Student: The target is an ArpU family transcriptional regulator from Bacillus: MKGDDKNHEIRFKQIERTLKYALDNDQRQIIELKYFGSEKVKDSYVYNELMIRRDSFYENKKIAIRLIATALGII

The starting binder is a nanobody: QVQLQESGGGLVQAGGSLRLSCAASGNIFSDNTMGWYRQAPGKEREFVASISSGGSTDYADSVKGRFTISRDNAKNTVYLQMNSLKPEDTAVYYCAVSGFRGLFGVKVKRYWGQGTQVTVSS

Predicted structure:
């Protein structure tokens, strides 16, 4: 249990640092609210709740996904 | 409990200027976005402008170049400087704040003010 908790904490910190470092604030919030919550949510819920203009949301979502893939070495 | 208090609305001639203020009180996540929406009679509420706690801004196309959003993080207050006002800017303007806590266990909370009337006469 302590080893598992420590490994999960290390993984959370690594992911948190990657998102924070690779993305600006809007991009990070989009990714975290869209993908990291306990429930699947619509894009409209995300841009309404985060108070992001719809066009800005889609532009930033695409940029954020590419930045994450690059930062994590997937592409 | 978060409360938002708008001020600065009123009646102004076309071409004039107004500055709206909105002070937030209560516990808000430090990572937050403040902004303005407006609603004219018979229309849906629409986005006007927003500013993140880090200072990143966004504007509706209809107000770009005329409106400027700014914030004072120490006072938890957001401002909307509205220049070159037009009759079509007539609406109730609502302050909104979206607080965000990130990562695993993500939460967002959005709060609304009661609104302030802006009327632009020709």
């Amino acid at each position: 249990m302590k080893g598992d908790d420590k490994n999960h904490e290390i993984r959370f910190k690594q992911i948190e640092r990657t998102l924070k470092y690779a993305l600006d604030n809007d991009q990070r919030q989009i990714i975290e609210l869209k993908y990291f919550g306990s429930e699947k949510v619509k894009d409209s819920y995300v841009y309404n709740e985060l108070m992001i203009r719809r066009d800005s949301f889609y532009e930033n979502k695409k940029i954020a996904i590419r930045l994450i893939a690059t930062a994590l070495g997937i592409i | 409990q978060v409360q938002l208090q708008e001020s600065g609305g009123g009646l102004v001639q076309a071409g004039g200027s107004l500055r709206l203020s909105c002070a937030a009180s209560g516990n808000i996540f430090s990572d937050n976005t403040m902004g303005w929406y407006r609603q004219a009679p018979g229309k849906e509420r629409e986005f006007v402008a927003s500013i993140s706690s880090g200072g990143s801004t966004d504007y509706a196309d209809s107000v770009k170049g005329r409106f400027t959003i700014s914030r004072d993080n120490a006072k938890n207050t957001v401002y909307l400087q509205m220049n070159s006002l037009k009759p079509e800017d007539t609406a109730v303007y609502y302050c909104a704040v979206s607080g965000f806590r990130g990562l695993f266990g993500v939460k967002v909370k959005r709060y609304w003010g009661q609104g302030t009337q802006v009327t632009v006469s020709s």

Where do they meet?

Tutor: The target offers a largely helical surface, where hydrophobic Phe12, Leu33, Phe36, Leu50 and Met51 lie among charged Glu16, Arg28, Glu32, Glu49 and Arg53. All structures and outcomes here are computed, with no binding measured. Numbering runs sequentially along each chain, without an antibody scheme.

Student: Leucine in place of the binder's Arg110, in CDR3: gain, loss or wash?

Tutor: A predicted gain, so this becomes the working design. Arginine forms a salt bridge with the target's Glu49 and a hydrogen bond to the Asn48 backbone. Leucine gives up both but still rests against Glu49 and Met51, suggesting that compact hydrophobic packing matters more here than charge.

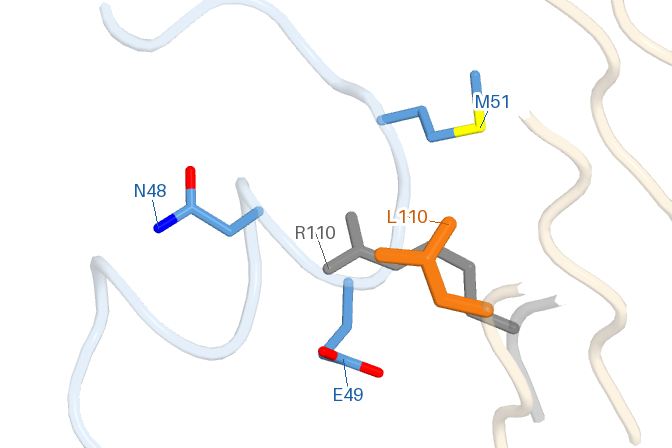
Leucine in place of Arg110 near target Asn48, Glu49 and Met51, with the old side chain gray, the new orange and target residues blue. Throughout, dashed lines are the polar contacts of just the one model drawn; the discussion ignores those that don't recur across predictions.

Student: Do methionine in place of Thr33 and leucine in place of Met34, both in CDR1, strengthen or weaken the complex?

Tutor: They are predicted to weaken it greatly. Both positions only graze the target, before and after. Elsewhere, some contacts form, but the binder's Asp31 loses its hydrogen bond to target Gln29, and Ser98 leaves target Met51. Neither mutation can be blamed individually.

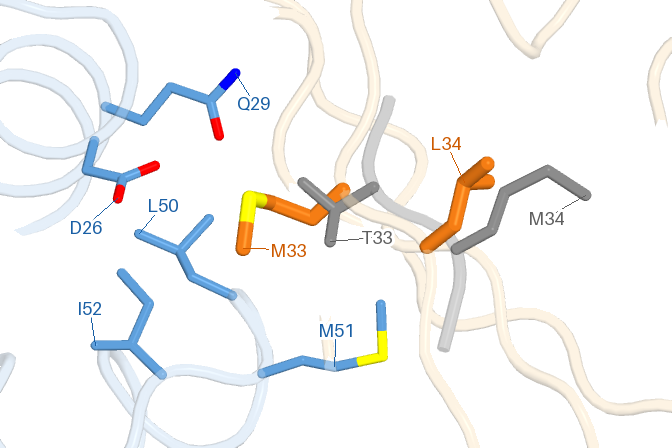
Methionine in place of Thr33 and leucine in place of Met34, near target Gln29, Leu50 and Met51.

Student: How would you characterise glutamate in place of Gly102, in CDR3?

Tutor: Severely impaired binding is expected, and the model finds no reliable pose. Glycine sits just beside the target's Glu32, so glutamate may bring charge repulsion, or stiffen a turn that needs flexibility.

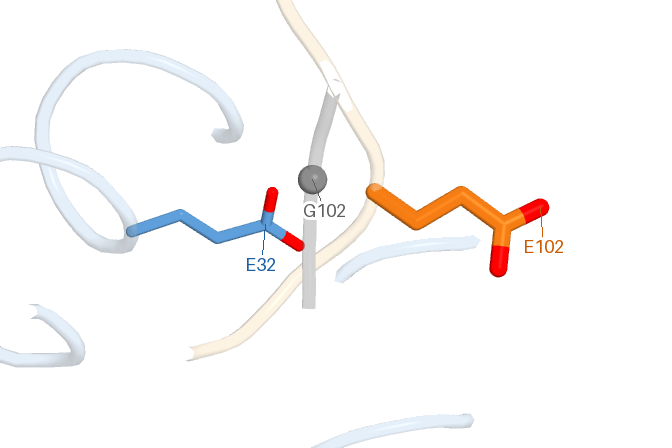
Glutamate in place of Gly102, overlaid on the earlier pose beside target Glu32.

Student: Would tryptophan in place of Asp58, in CDR2, bind more weakly than the working design, or more strongly?

Tutor: More weakly, by the prediction. Tryptophan lies against the target's Ile52, Arg53 and Ser56, hydrogen bonding to the serine, but sacrifices aspartate's salt bridge with Arg53. The added surface apparently cannot replace that charge pair.

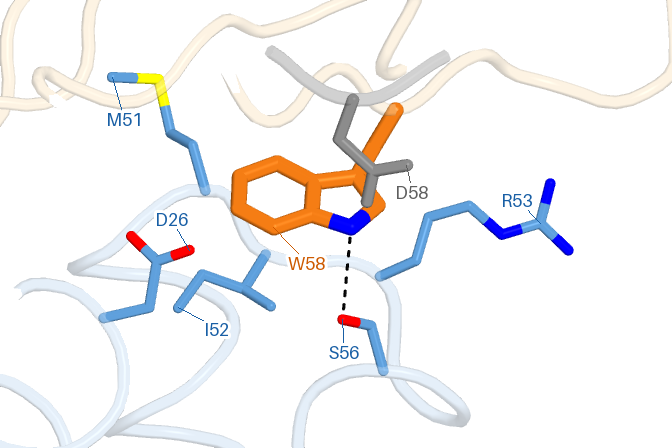
Tryptophan in place of Asp58, near target Ile52, Arg53 and Ser56.

Student: Which way does alanine in place of Ser98, in CDR3, shift affinity?

Tutor: Predicted affinity falls steeply, with no trustworthy pose. Serine hydrogen bonds to the target's Glu49 backbone while nestling against Leu50 and Met51. Alanine lacks only the hydroxyl, so that bond probably anchors the loop.

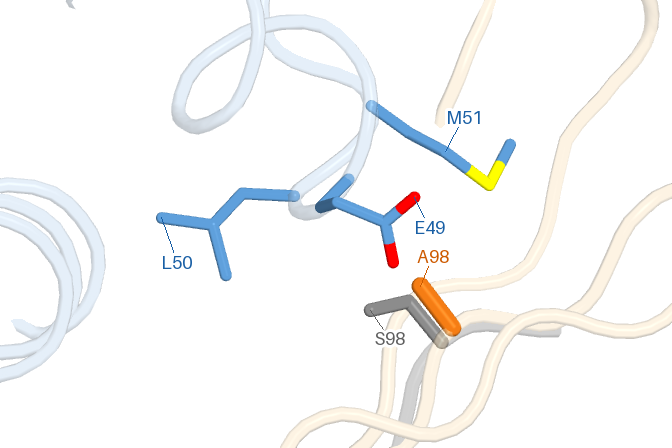
Alanine in place of Ser98, near target Glu49, Leu50 and Met51.

Student: What happens with serine in place of Asp31, in CDR1, and glycine in place of Ser50, in CDR2?

Tutor: Modelled binding deteriorates badly, and the binder's placement becomes uncertain. Aspartate pairs with the target's Arg28 and hydrogen bonds to Gln29, whereas Ser50 hardly reaches target Met51. The lost charge is a plausible cause, though glycine could also loosen CDR2.

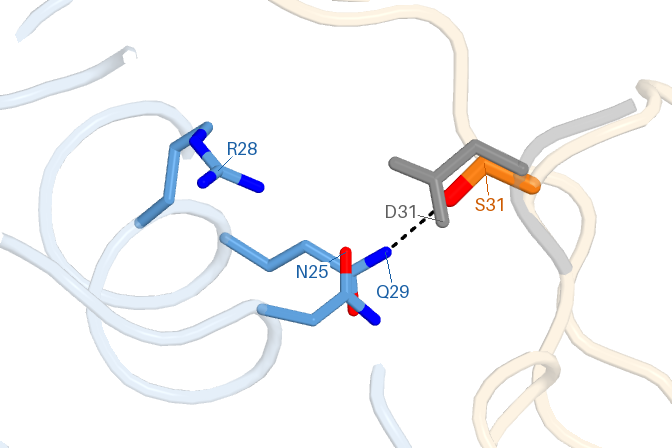
Serine in place of Asp31, near target Asn25, Arg28 and Gln29.

Student: Asparagine in place of Leu103 and tyrosine in place of Leu110, both in CDR3: gain, loss or wash?

Tutor: A large predicted loss, without a dependable pose. In the working design, Leu103's backbone hydrogen bonds to target Glu32, and Leu110 leans on Glu49 and Met51. Added polarity at one position or bulk at the other could be responsible.

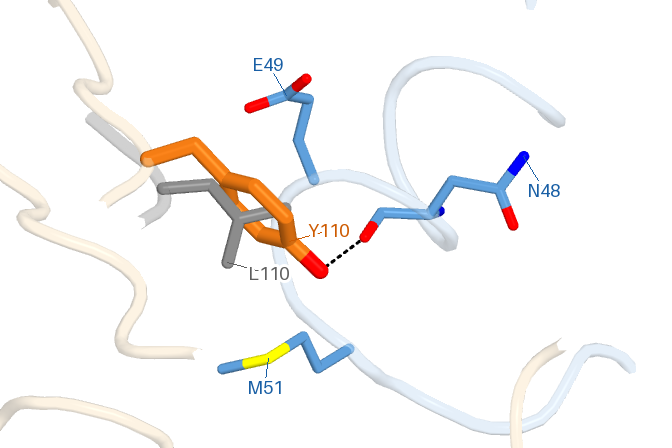
Tyrosine in place of Leu110, near target Asn48, Glu49 and Met51.

Student: Do tyrosine in place of Phe104 and glutamine in place of Lys109, also in CDR3, strengthen or weaken the complex?

Tutor: They strengthen it in the model, and both are carried forward. Tyrosine keeps the ring contact with the target's Phe12 and adds a hydrogen bond to Glu16, while the binder's Leu103 now meets target Phe36. Neither residue at 109 steadily touches the target. The hydroxyl is a tempting explanation, but the credit belongs to the pair.

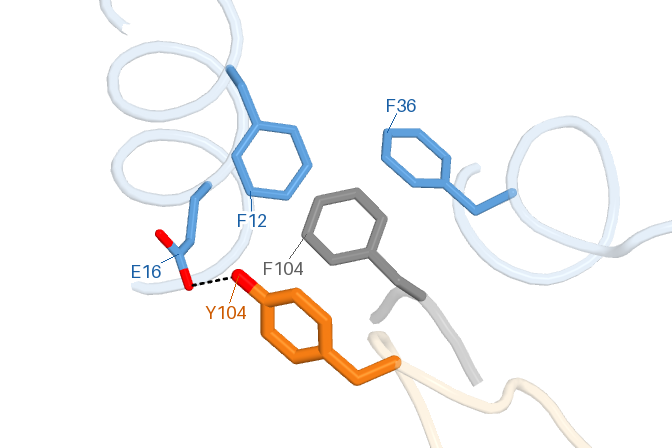
Tyrosine in place of Phe104, near target Phe12, Glu16 and Phe36.

Student: What about isoleucine in place of Leu103 with asparagine in place of Val108, in the same loop?

Tutor: Predicted binding is heavily impaired, and no convincing pose emerges. Leucine sits against the target's Glu16 and Phe36, and valine against Leu33 and Glu49. Isoleucine branches closer to the backbone, and asparagine puts an amide on a greasy contact; either might spoil the fit.

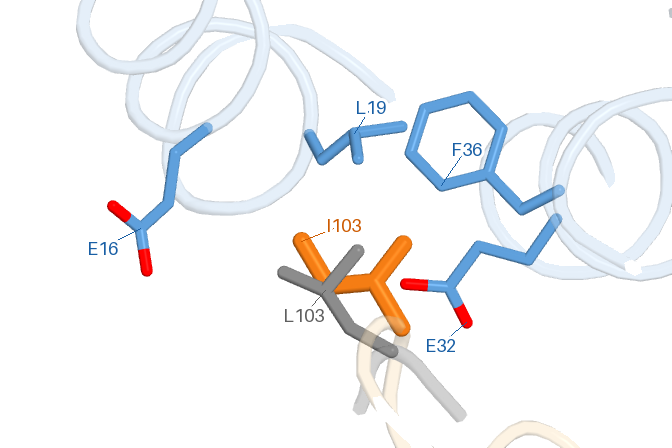
Isoleucine in place of Leu103, near target Glu16, Leu19, Glu32 and Phe36.

Student: Would asparagine in place of Gly99, in CDR3, bind more weakly or more strongly?

Tutor: More strongly, the prediction says, and it joins the working design. Neither residue makes a lasting target contact. The binder's Leu103 gains packing against target Leu19 and loses its backbone bond to Glu32. The loop may settle differently, but the contacts don't explain the gain.

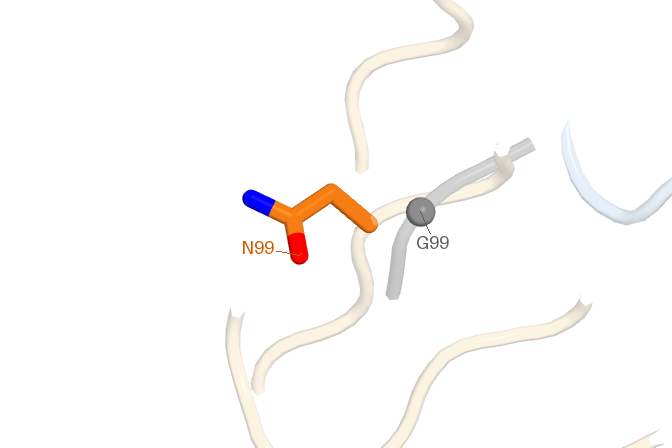
Asparagine in place of Gly99, with no target residue close enough to show.

Student: In which direction does glycine in place of Phe100, next along CDR3, move affinity?

Tutor: Sharply downward in the model, leaving no reliable pose. The ring covers the target's Gln29 and Leu50. Glycine probably leaves a gap there and makes the loop floppier.

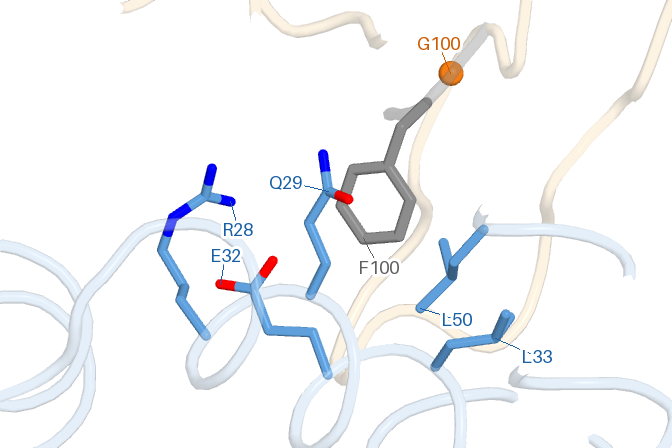
Glycine in place of Phe100, overlaid on the earlier pose near target Gln29 and Leu50.

Student: What happens with phenylalanine in place of Tyr104 and arginine in place of Leu110, restoring both originals?

Tutor: Binding is expected to deteriorate greatly. Phenylalanine touches the target's Phe12 but cannot hydrogen bond to Glu16. Arginine bonds to the target's Asn48 and Glu49 backbones, yet the binder's Ser98 loses its packing on target Leu50 and Met51. This fits the earlier gains without separating the two mutations.

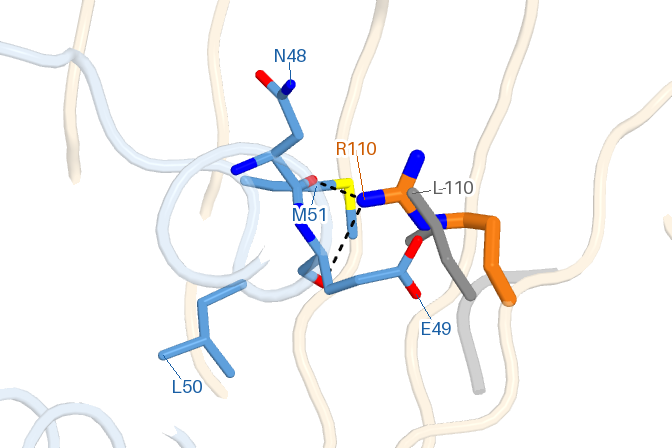
Arginine in place of Leu110, near target Asn48, Glu49, Leu50 and Met51.

Student: Phenylalanine in place of Leu103 and leucine in place of Val106, in CDR3: gain, loss or wash?

Tutor: A predicted loss. Phenylalanine keeps leucine's contacts with the target's Leu19, Glu32 and Phe36, adding Phe12 and Glu16. Leu106, however, holds only Glu32, where valine also reaches Leu33 and Phe36. Larger side chains may fit this patch less snugly.

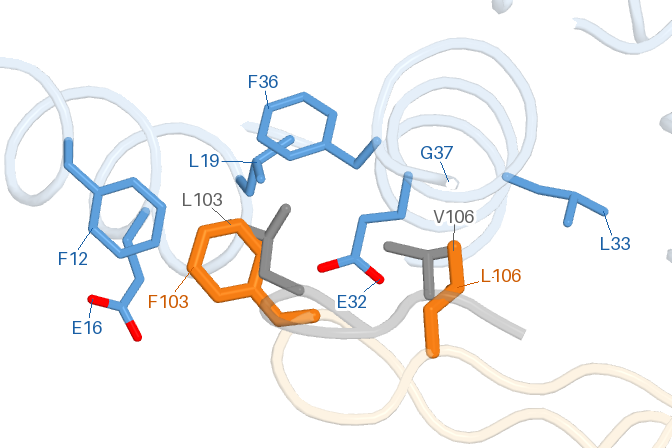
Phenylalanine in place of Leu103 and leucine in place of Val106, near target Leu19, Glu32, Leu33 and Phe36.

Student: Do tyrosine in place of Phe100 and histidine in place of Leu110 strengthen or weaken the complex?

Tutor: They weaken it considerably in the prediction. Both preserve their packing, and tyrosine adds a hydrogen bond to target Glu32. Elsewhere, CDR2 gains hydrogen bonds, while the binder's Ser98 slips off target Leu50 and Leu103 off Glu32. These contacts don't account for so large a drop.

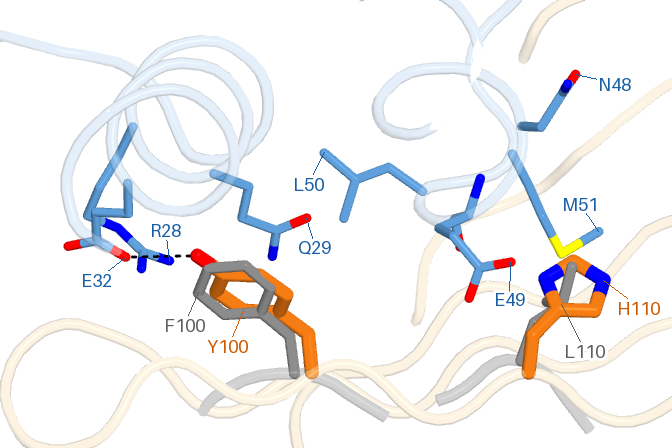
Tyrosine in place of Phe100 and histidine in place of Leu110, near target Gln29, Glu32, Glu49 and Met51.

Student: How would you characterise serine in place of Asp31 with phenylalanine in place of Ser50?

Tutor: Impaired binding is predicted. Phenylalanine gains packing on the target's Met51 and Ile52, but serine loses the Arg28 salt bridge and only brushes Gln29. Both variants lacking Asp31 fare worse, which suggests it matters, though neither changes it alone.

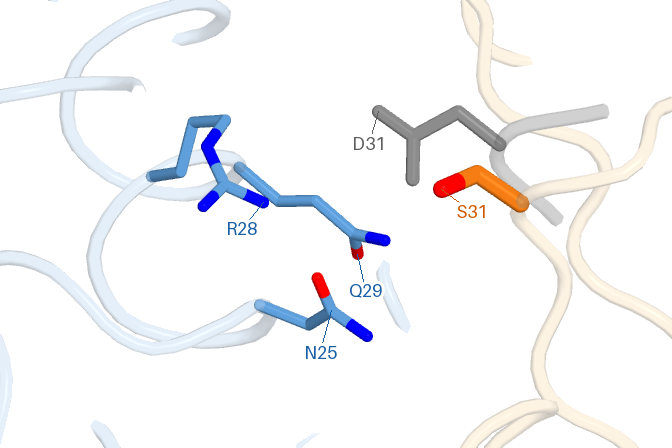
Serine in place of Asp31, near target Asn25, Arg28 and Gln29.

Student: Would arginine in place of the binder's Thr33 bind more weakly or more strongly?

Tutor: Neither; predicted binding is roughly equal, so threonine stays. Where threonine skims the surface, arginine forms a salt bridge with the target's Asp26, hydrogen bonds to the Leu50 backbone and lies along Gln29 and Ile52. But the binder's Ala96 and Ser98 come away from target Met51, perhaps cancelling the benefit.

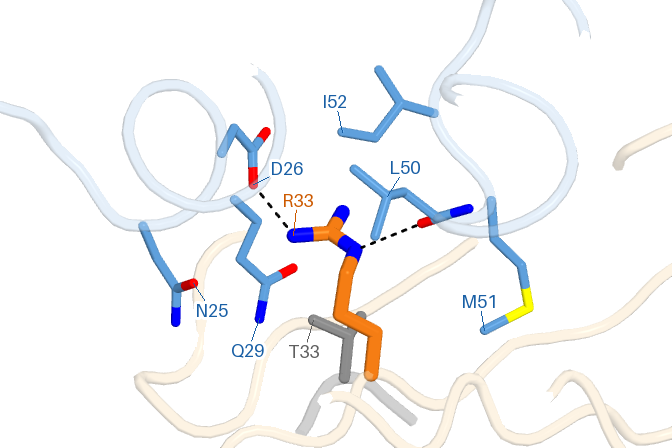
Arginine in place of Thr33, near target Asp26, Gln29, Leu50 and Ile52.

Student: Which design is best overall?

Tutor: The one carrying Asn99, Tyr104, Gln109 and Leu110, predicted to bind far better than the start, with a confidently modelled interface: QVQLQESGGGLVQAGGSLRLSCAASGNIFSDNTMGWYRQAPGKEREFVASISSGGSTDYADSVKGRFTISRDNAKNTVYLQMNSLKPEDTAVYYCAVSNFRGLYGVKVQLYWGQGTQVTVSS

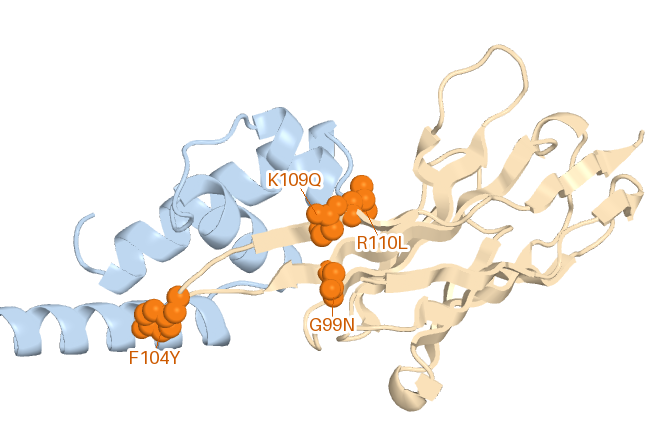
The final complex, with the target pale blue, the binder pale orange and side chains differing from the start as orange spheres.

Student: So what does this target want from a binder?

Tutor: The predictions favor a closely fitted CDR3: phenylalanine at 100 over the target's Leu50, and modest aliphatic side chains at 103, 106, 108 and 110 against its Leu19, Phe36, Leu33 and Met51. They favor hydroxyls at 98 and probably 104, bonding to the target's Glu49 backbone and Glu16, and aspartates at 58 and probably 31, facing its Arg53 and Arg28. Asparagine at 99 seems to help indirectly. They disfavor an acid at 102, stripping away the ring at 100 or the hydroxyl at 98, and, less certainly, adding bulk or polarity at the aliphatic positions.